# Fitting a nanobody to an excisionase family protein

The site on this target, an excisionase family DNA binding protein from Gammaproteobacteria, posed a problem of mixed chemistry. Its helices and loops set nonpolar side chains, which favor burial, beside charged and polar groups, which need partners when they lose their water.

Target sequence: MNMNVKGYWSTKQICKRFNCTRMTIHRWMKREKLPFPKPRFTASGSQNLWAIDDVQQWEMDCVIANNPSLATAEAA

Starting nanobody (VHH) sequence: QLQLVESGGGLVQAGGSLRLSCTASGSVGAMGWFRQGPGKEREFVAVIRWDSSQTYYVDSVKGRFTISRDNAKNTLYLQMNSLKSEDTAVYYCAALSTSRPFNLYWGKGTRVTVSS

Structure prediction before any mutation:
Amino acid sequence: MNMNVKGYWSTKQICKRFNCTRMTIHRWMKREKLPFPKPRFTASGSQNLWAIDDVQQWEMDCVIANNPSLATAEAA
Amino acid sequence: QLQLVESGGGLVQAGGSLRLSCTASGSVGAMGWFRQGPGKEREFVAVIRWDSSQTYYVDSVKGRFTISRDNAKNTLYLQMNSLKSEDTAVYYCAALSTSRPFNLYWGKGTRVTVSS
């Protein structure tokens, strides 16, 4: 059953958005720098739900983080 | 391999306007603009969500610059109004690739010179 929850994306929706696999999402979540956000709700099996706002902020952070003034905080 | 090509830079008087464009050769998510002024580090200017529903700007350009995108043309824009000499820089387009491997890509830049 597709769990369409207002303000959230399922794993299937995330994979469609990024044209990637579930393995790619799991790899991104394990990155030390700019990890993909954790799901806000974890149900049994493949029913993870991500807040759309968290995913959107992560995309924006990926662009912003290449700003040298923002990147200096990670070097120190 | 994703390519980003900027255009629209030039010489403009203070108080003037200029519109930059950046065309992407492939599938992209969030896109943004950075700039590097003479003797300065590259700085963030603006970023836009892939569906244009959310934008962020550095404080120094709020109210003067507008970021937008046309996904049908795979093109990012920066409308720059009320330009100041401090806006003089090489402006770089940046885009998040939505294909493996996940990477942030950069254009070669377009020069903007604001004369006083």
């Amino acid at each position: 059953m597709n769990m369409n929850v207002k303000g959230y994306w399922s794993t299937k929706q995330i994979c469609k958005r990024f044209n990637c696999t579930r393995m790619t999402i799991h790899r991104w979540m394990k990155r030390e720098k700019l990890p993909f956000p954790k799901p806000r709700f974890t149900a049994s099996g493949s029913q993870n739900l991500w807040a759309i706002d968290d995913v959107q902020q992560w995309e924006m952070d990926c662009v912003i983080a290449n700003n040298p003034s923002l990147a200096t905080a990670e070097a120190a | 391999q994703l390519q980003l090509v900027e255009s629209g830079g030039g010489l403009v008087q203070a108080g003037g306007s200029l519109r930059l464009s950046c065309t992407a050769s492939g599938s992209v998510g969030a896109m943004g603009w950075f700039r590097q002024g003479p003797g300065k580090e590259r700085e963030f200017v603006a970023v836009i969500r892939w569906d244009s529903s959310q934008t962020y700007y550095v404080d120094s350009v709020k109210g003067r610059f507008t970021i937008s995108r046309d996904n049908a043309k795979n093109t990012l824009y920066l409308q720059m109004n009320s330009l100041k000499s401090e806006d003089t820089a090489v402006y770089y387009c940046a885009a998040l690739s939505t294909s493996r491997p996940f990477n942030l890509y950069w254009g070669k830049g377009t020069r903007v010179t604001v004369s006083s």

All structures and binding outcomes here were computed rather than measured. Each variant carried mutations in the binder and was compared with the baseline, the best design up to that point. Residues are numbered sequentially along each chain, without an antibody numbering scheme.

## 1. Valine 47 to glutamate

Checked in silico, valine 47 to glutamate looked like a downgrade. The mutation put a negative charge in place of a small nonpolar side chain, but neither design had a reliable pose, so contacts could not explain the result.

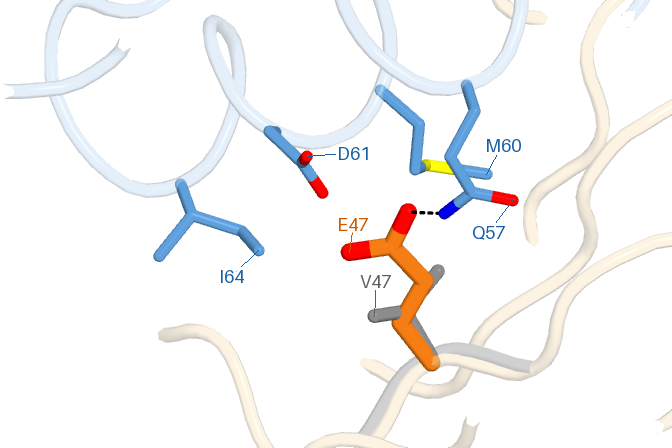
Valine 47 to glutamate near target Met60 and Ile64, with the old binder overlaid on the new pose, the old side chain gray, the new one orange and target residues blue. The close-ups each come from a single predicted structure, whose polar contacts are dashed; only those that persist from model to model count as bonds in the text.

## 2. Glycine 29 to tyrosine and isoleucine 48 to leucine

Per the model, glycine 29 to tyrosine with isoleucine 48 to leucine probably lowered affinity. The binder's placement remained uncertain, and the effects of the two mutations could not be separated.

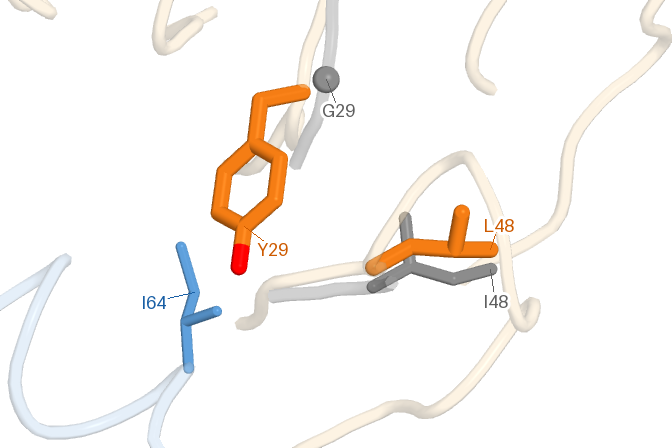
Glycine 29 to tyrosine and isoleucine 48 to leucine, with target Ile64 and the old binder overlaid on the new pose.

## 3. Leucine 104 to tryptophan

Introducing leucine 104 to tryptophan lowered predicted affinity. Tryptophan's rigid double ring needs more room than leucine, although without a dependable pose for either design, crowding was only a possibility.

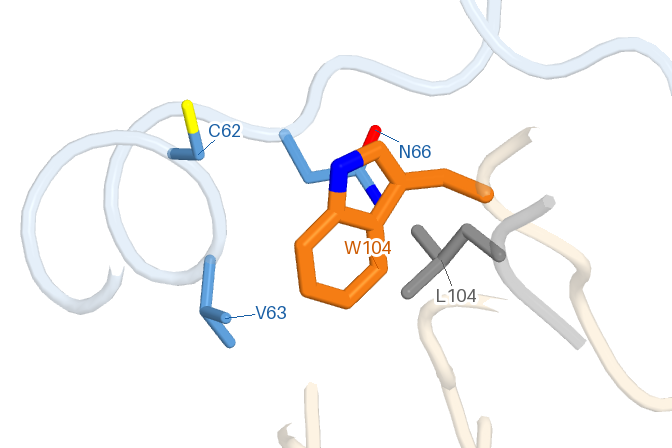
Leucine 104 to tryptophan beside target Cys62, Val63 and Asn66.

## 4. Isoleucine 48 to methionine

In this binder, isoleucine 48 to methionine reduced modelled binding. A branched side chain became a more flexible one, with no trustworthy contacts to interpret. The starting design remained the baseline.

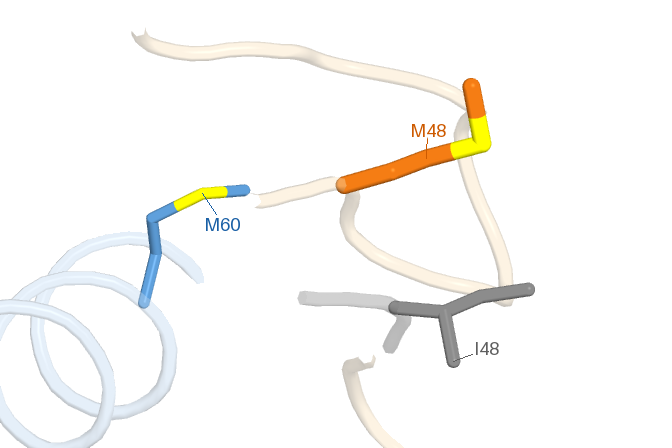
Isoleucine 48 to methionine near target Met60.

## 5. Threonine 55 to valine and threonine 98 to phenylalanine

With threonine 55 to valine and threonine 98 to phenylalanine, the binder ranked above the baseline in predicted binding. Both mutations were carried forward.

A credible pose now emerged. Binder Phe98 lay against target Phe18 and Glu59, while binder Val55 made no consistent target contact. An aromatic ring plausibly suited the target's phenylalanine, but neither mutation was tried alone, so the gain belonged to the pair.

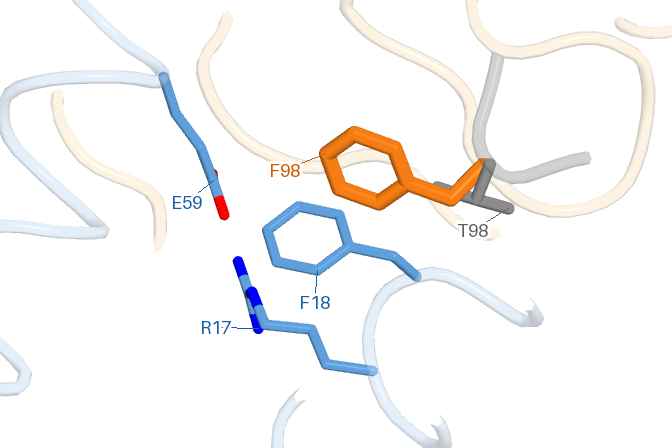
Threonine 98 to phenylalanine beside target Arg17, Phe18 and Glu59.

## 6. Isoleucine 48 to tryptophan and leucine 104 to phenylalanine

The variant with isoleucine 48 to tryptophan and leucine 104 to phenylalanine showed far poorer predicted binding. In the baseline, binder Ile48 grazed target Met60, and binder Leu104 rested on target Val63 and Asn66. The variant had no reliable pose, and either ring might have fitted badly.

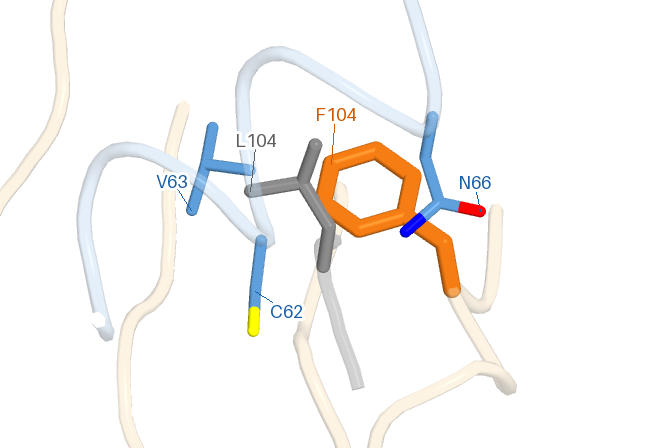
Leucine 104 to phenylalanine beside target Cys62, Val63 and Asn66.

## 7. Alanine 30 to serine and tryptophan 50 to valine

Checked in silico, alanine 30 to serine with tryptophan 50 to valine looked like a large downgrade. Binder Ala30 had touched target Glu59 and Met60, with a backbone hydrogen bond to the glutamate. Binder Trp50 had both leaned on and hydrogen bonded to target Gln56. The pose became uncertain, and this variant could not show which mutation was responsible.

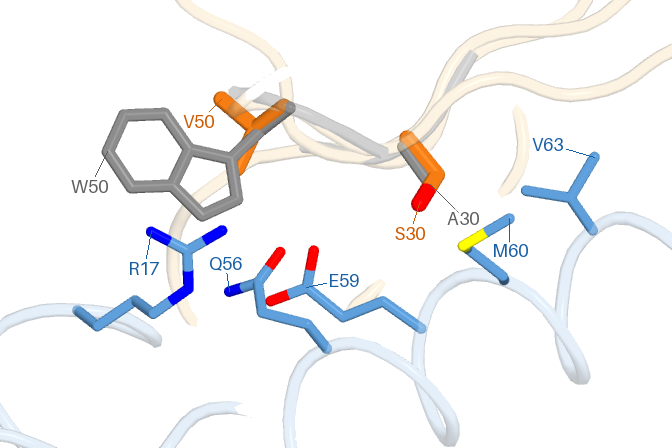
Alanine 30 to serine and tryptophan 50 to valine, overlaid on the earlier pose near target Gln56, Glu59 and Met60.

## 8. Phenylalanine 102 to tyrosine

Per the model, phenylalanine 102 to tyrosine probably boosted affinity greatly, and this variant became the baseline.

Binder Phe102 had contacted target Trp28 and Trp58. Tyrosine kept both and reached target Arg31, Leu34 and Cys62. It hydrogen bonded to the target's Leu34 backbone and Trp58, while its own backbone bonded to target Asn66. Binder Pro101 also settled against both tryptophans, although binder Leu96 left target Val63. The added hydroxyl likely anchored the ring by finding polar partners within an aromatic patch.

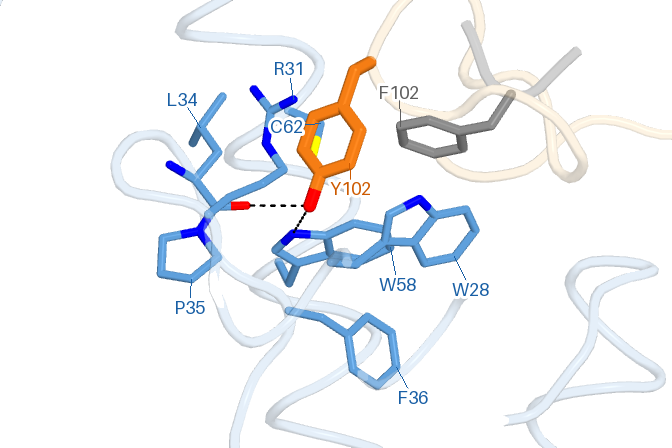
Phenylalanine 102 to tyrosine among target Trp28, Leu34 and Trp58, with the old binder overlaid on the new pose.

## 9. Leucine 104 to valine

Introducing leucine 104 to valine sharply lowered predicted affinity. The shorter side chain kept target Val63 but exchanged target Asn66 for Cys62. Binder Pro101 lost both target tryptophans, and binder Tyr102 lost target Arg31, although binder Phe98 gained target Glu59. Leucine's length and shape may have helped position the neighboring loop.

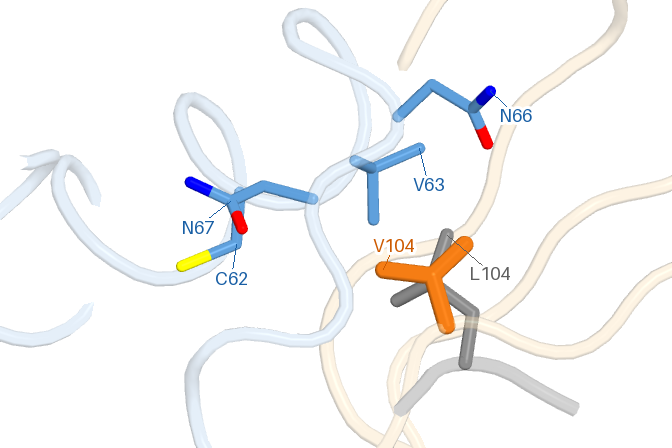
Leucine 104 to valine beside target Cys62, Val63 and Asn66.

## 10. Glycine 32 to proline

In this binder, glycine 32 to proline greatly reduced modelled binding. The glycine had only brushed target Val63, yet the variant had no dependable pose. Proline restricts the backbone and removes an amide hydrogen, so it may have disturbed the nanobody's own fold.

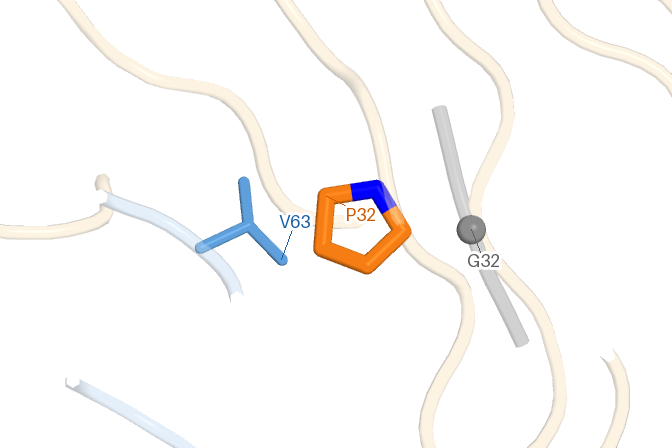
Glycine 32 to proline near target Val63.

## 11. Alanine 30 to serine

With alanine 30 to serine alone, the binder ranked far below the baseline in predicted binding. The alanine had sat against target Glu59 and Met60, its backbone bonded to the glutamate, whereas serine left the placement unresolved. This close approach perhaps offered an extra hydroxyl neither room nor a partner.

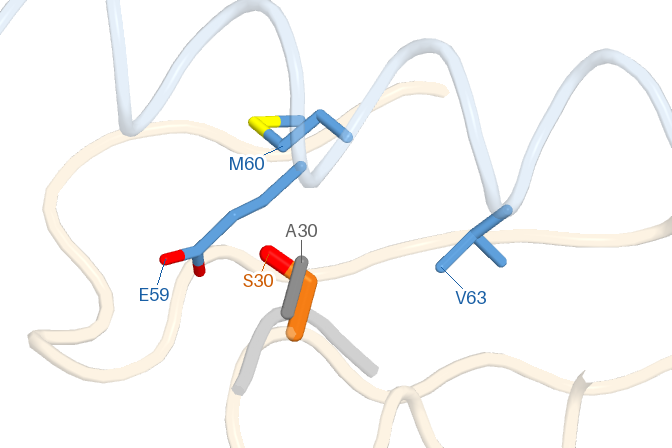
Alanine 30 to serine beside target Glu59, Met60 and Val63.

## 12. Leucine 104 to tyrosine

The leucine 104 to tyrosine variant showed much poorer predicted binding. Leucine's contacts with target Val63 and Asn66 gave way to an uncertain pose. Every variant with an aromatic residue here had lost ground, as had the smaller valine, suggesting a need for leucine's particular size and shape.

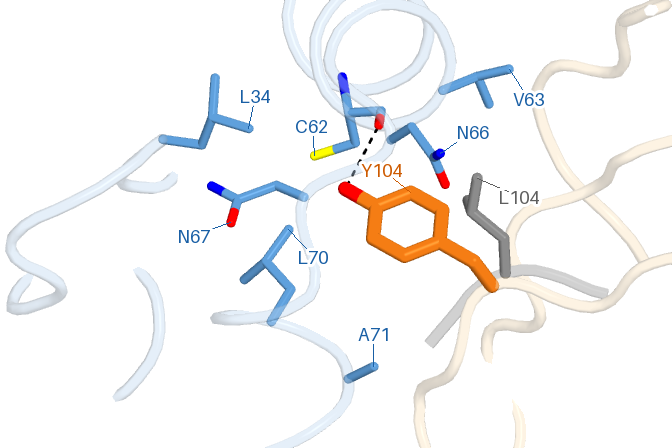
Leucine 104 to tyrosine near target Cys62, Val63, Asn66 and Leu70.

## 13. Tryptophan 50 to asparagine

Checked in silico, tryptophan 50 to asparagine looked like a major downgrade. The tryptophan had rested against target Gln56, and the variant could not be placed reliably. Asparagine can form hydrogen bonds, but it probably could not replace the ring's broad surface.

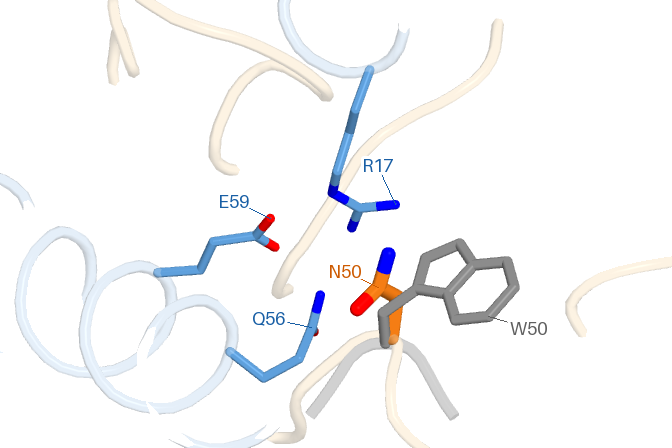
Tryptophan 50 to asparagine, overlaid on the earlier pose near target Arg17, Gln56 and Glu59.

## 14. Arginine 49 to serine

Per the model, arginine 49 to serine probably boosted affinity, and the mutation joined the baseline.

Serine kept the arginine's contacts with target Gln56 and Met60 but gave up its salt bridge to target Asp53. Next door, binder Trp50 gained target Trp9, Ile52 and Glu59. The smaller residue may have let that ring settle more fully. Salt bridges pay a price for shedding water, so improved packing can outweigh one.

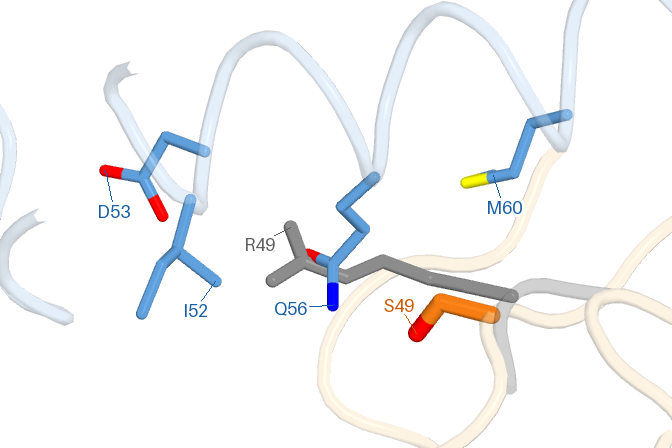
Arginine 49 to serine near target Ile52, Asp53, Gln56 and Met60.

## 15. Tyrosine 102 to phenylalanine

Introducing tyrosine 102 to phenylalanine lowered predicted affinity. The ring retained only target Trp28 and Trp58, and the hydrogen bonds to target Leu34 and Trp58 disappeared. Binder Pro101 lost both tryptophans, and binder Asp51 lost its salt bridge to target Lys6. This reversal supported an anchoring role for the hydroxyl, and tyrosine stayed.

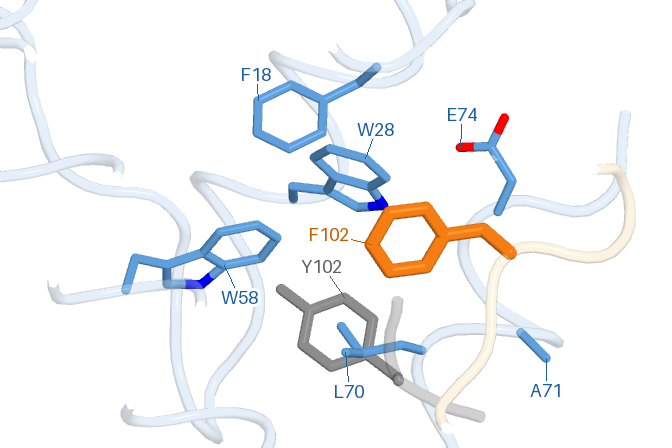
Tyrosine 102 to phenylalanine near target Trp28 and Trp58, with the old binder overlaid on the new pose.

## 16. Asparagine 103 to isoleucine

In this binder, asparagine 103 to isoleucine strongly reduced computed binding. The residue's contact shifted from target Ala71 to Ala75. Binder Gln54 gained a hydrogen bond to target Gln56, and binder Leu96 gained target Cys62 and Val63. These contacts did not explain so large a loss.

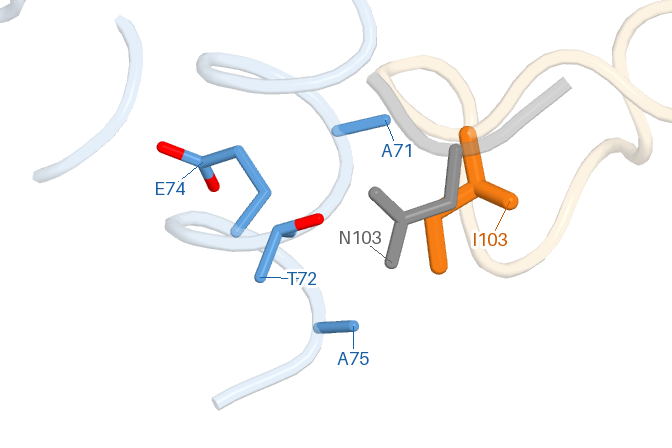
Asparagine 103 to isoleucine near target Ala71 and Ala75.

## 17. Glycine 29 to tyrosine

With glycine 29 to tyrosine alone, the binder ranked far below the baseline in expected affinity. Glycine had scarcely reached target Arg17 and Glu59. Tyrosine pressed against both and target Phe18, and hydrogen bonded to the arginine's backbone.

Despite these and other gains, binder Ala30 lost its backbone bond to target Glu59, and binder Trp50 lost target Trp9 and Ile52. The added bulk seemed to displace more valuable interactions than it supplied.

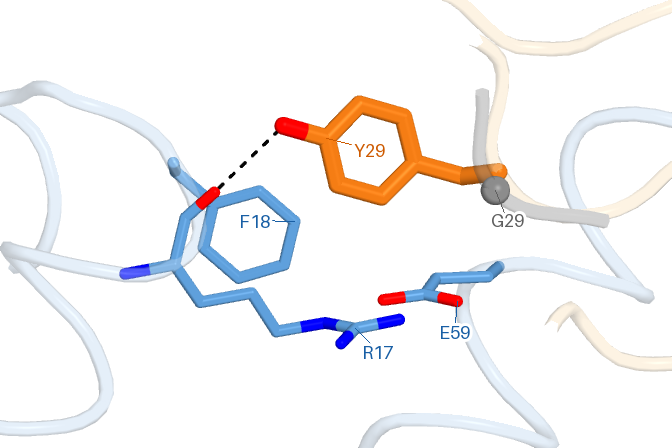
Glycine 29 to tyrosine beside target Arg17, Phe18 and Glu59.

## 18. Phenylalanine 98 to serine

The phenylalanine 98 to serine variant showed far poorer predicted binding. The ring had lain against target Arg17 and Phe18, which serine hardly reached. Binder Ala30 lost its bond to target Glu59, binder Trp50 lost target Ile52, and binder Trp106 lost target Asn66. New contacts from binder Gln54 and Leu96 evidently did not compensate. The ring probably helped seat the wider interface.

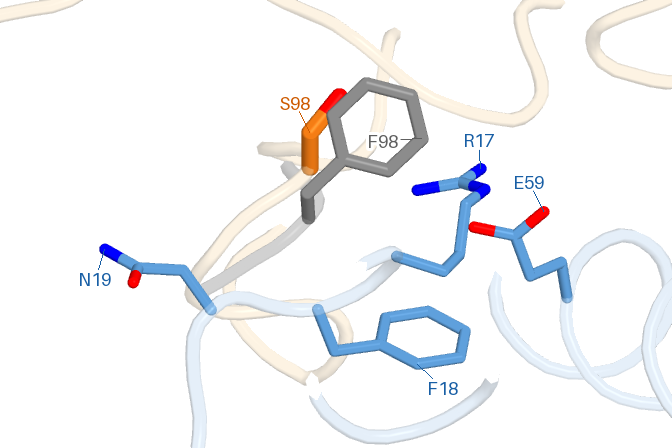
Phenylalanine 98 to serine beside target Arg17, Phe18 and Glu59.

## What the predictions favored

The best design was variant 14, which carried arginine 49 to serine, threonine 55 to valine, threonine 98 to phenylalanine and phenylalanine 102 to tyrosine. It ranked far above the start in predicted binding, with a confidently modelled interface.

Final sequence: QLQLVESGGGLVQAGGSLRLSCTASGSVGAMGWFRQGPGKEREFVAVISWDSSQVYYVDSVKGRFTISRDNAKNTLYLQMNSLKSEDTAVYYCAALSFSRPYNLYWGKGTRVTVSS

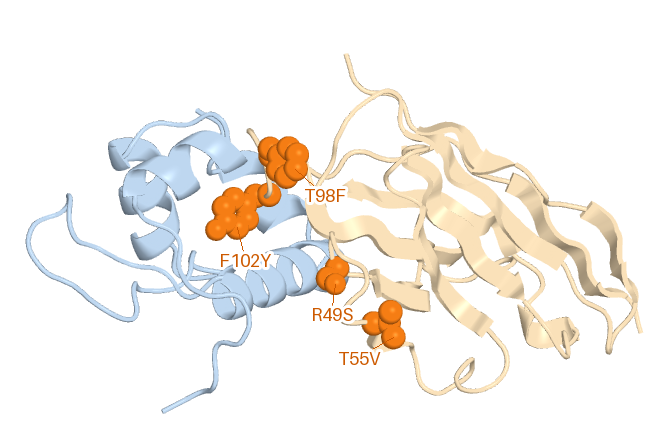
The final complex, with the target pale blue, the binder pale orange and side chains that differ from the start as orange spheres.

The predictions favored aromatic anchors on the binder: Phe98 against target Arg17 and Phe18, Trp50 against target Trp9, Ile52 and Gln56, and Tyr102 against target Trp28 and Trp58. At position 102 they preferred a ring that could also hydrogen bond.

Nonpolar binder residues Phe34, Phe44, Val47 and Leu104 together covered the target's helical stretch of Met60, Val63 and Ile64. Polar partners complemented them, with binder Asp51 and Ser53 engaging target Lys6 and Gln56, and binder Tyr56 bonding to target Gln57.

Around these contacts, the predictions favored small binder residues at 29, 30 and 49, glycine over proline at 32, and asparagine over isoleucine at 103. They disfavored glutamate at 47, methionine at 48, small replacements for the rings at 50 and 98, and either valine or an aromatic ring at 104. Extra bulk was best avoided where it cost the hydrogen bond between the binder's Ala30 backbone and target Glu59, even when it added contacts of its own.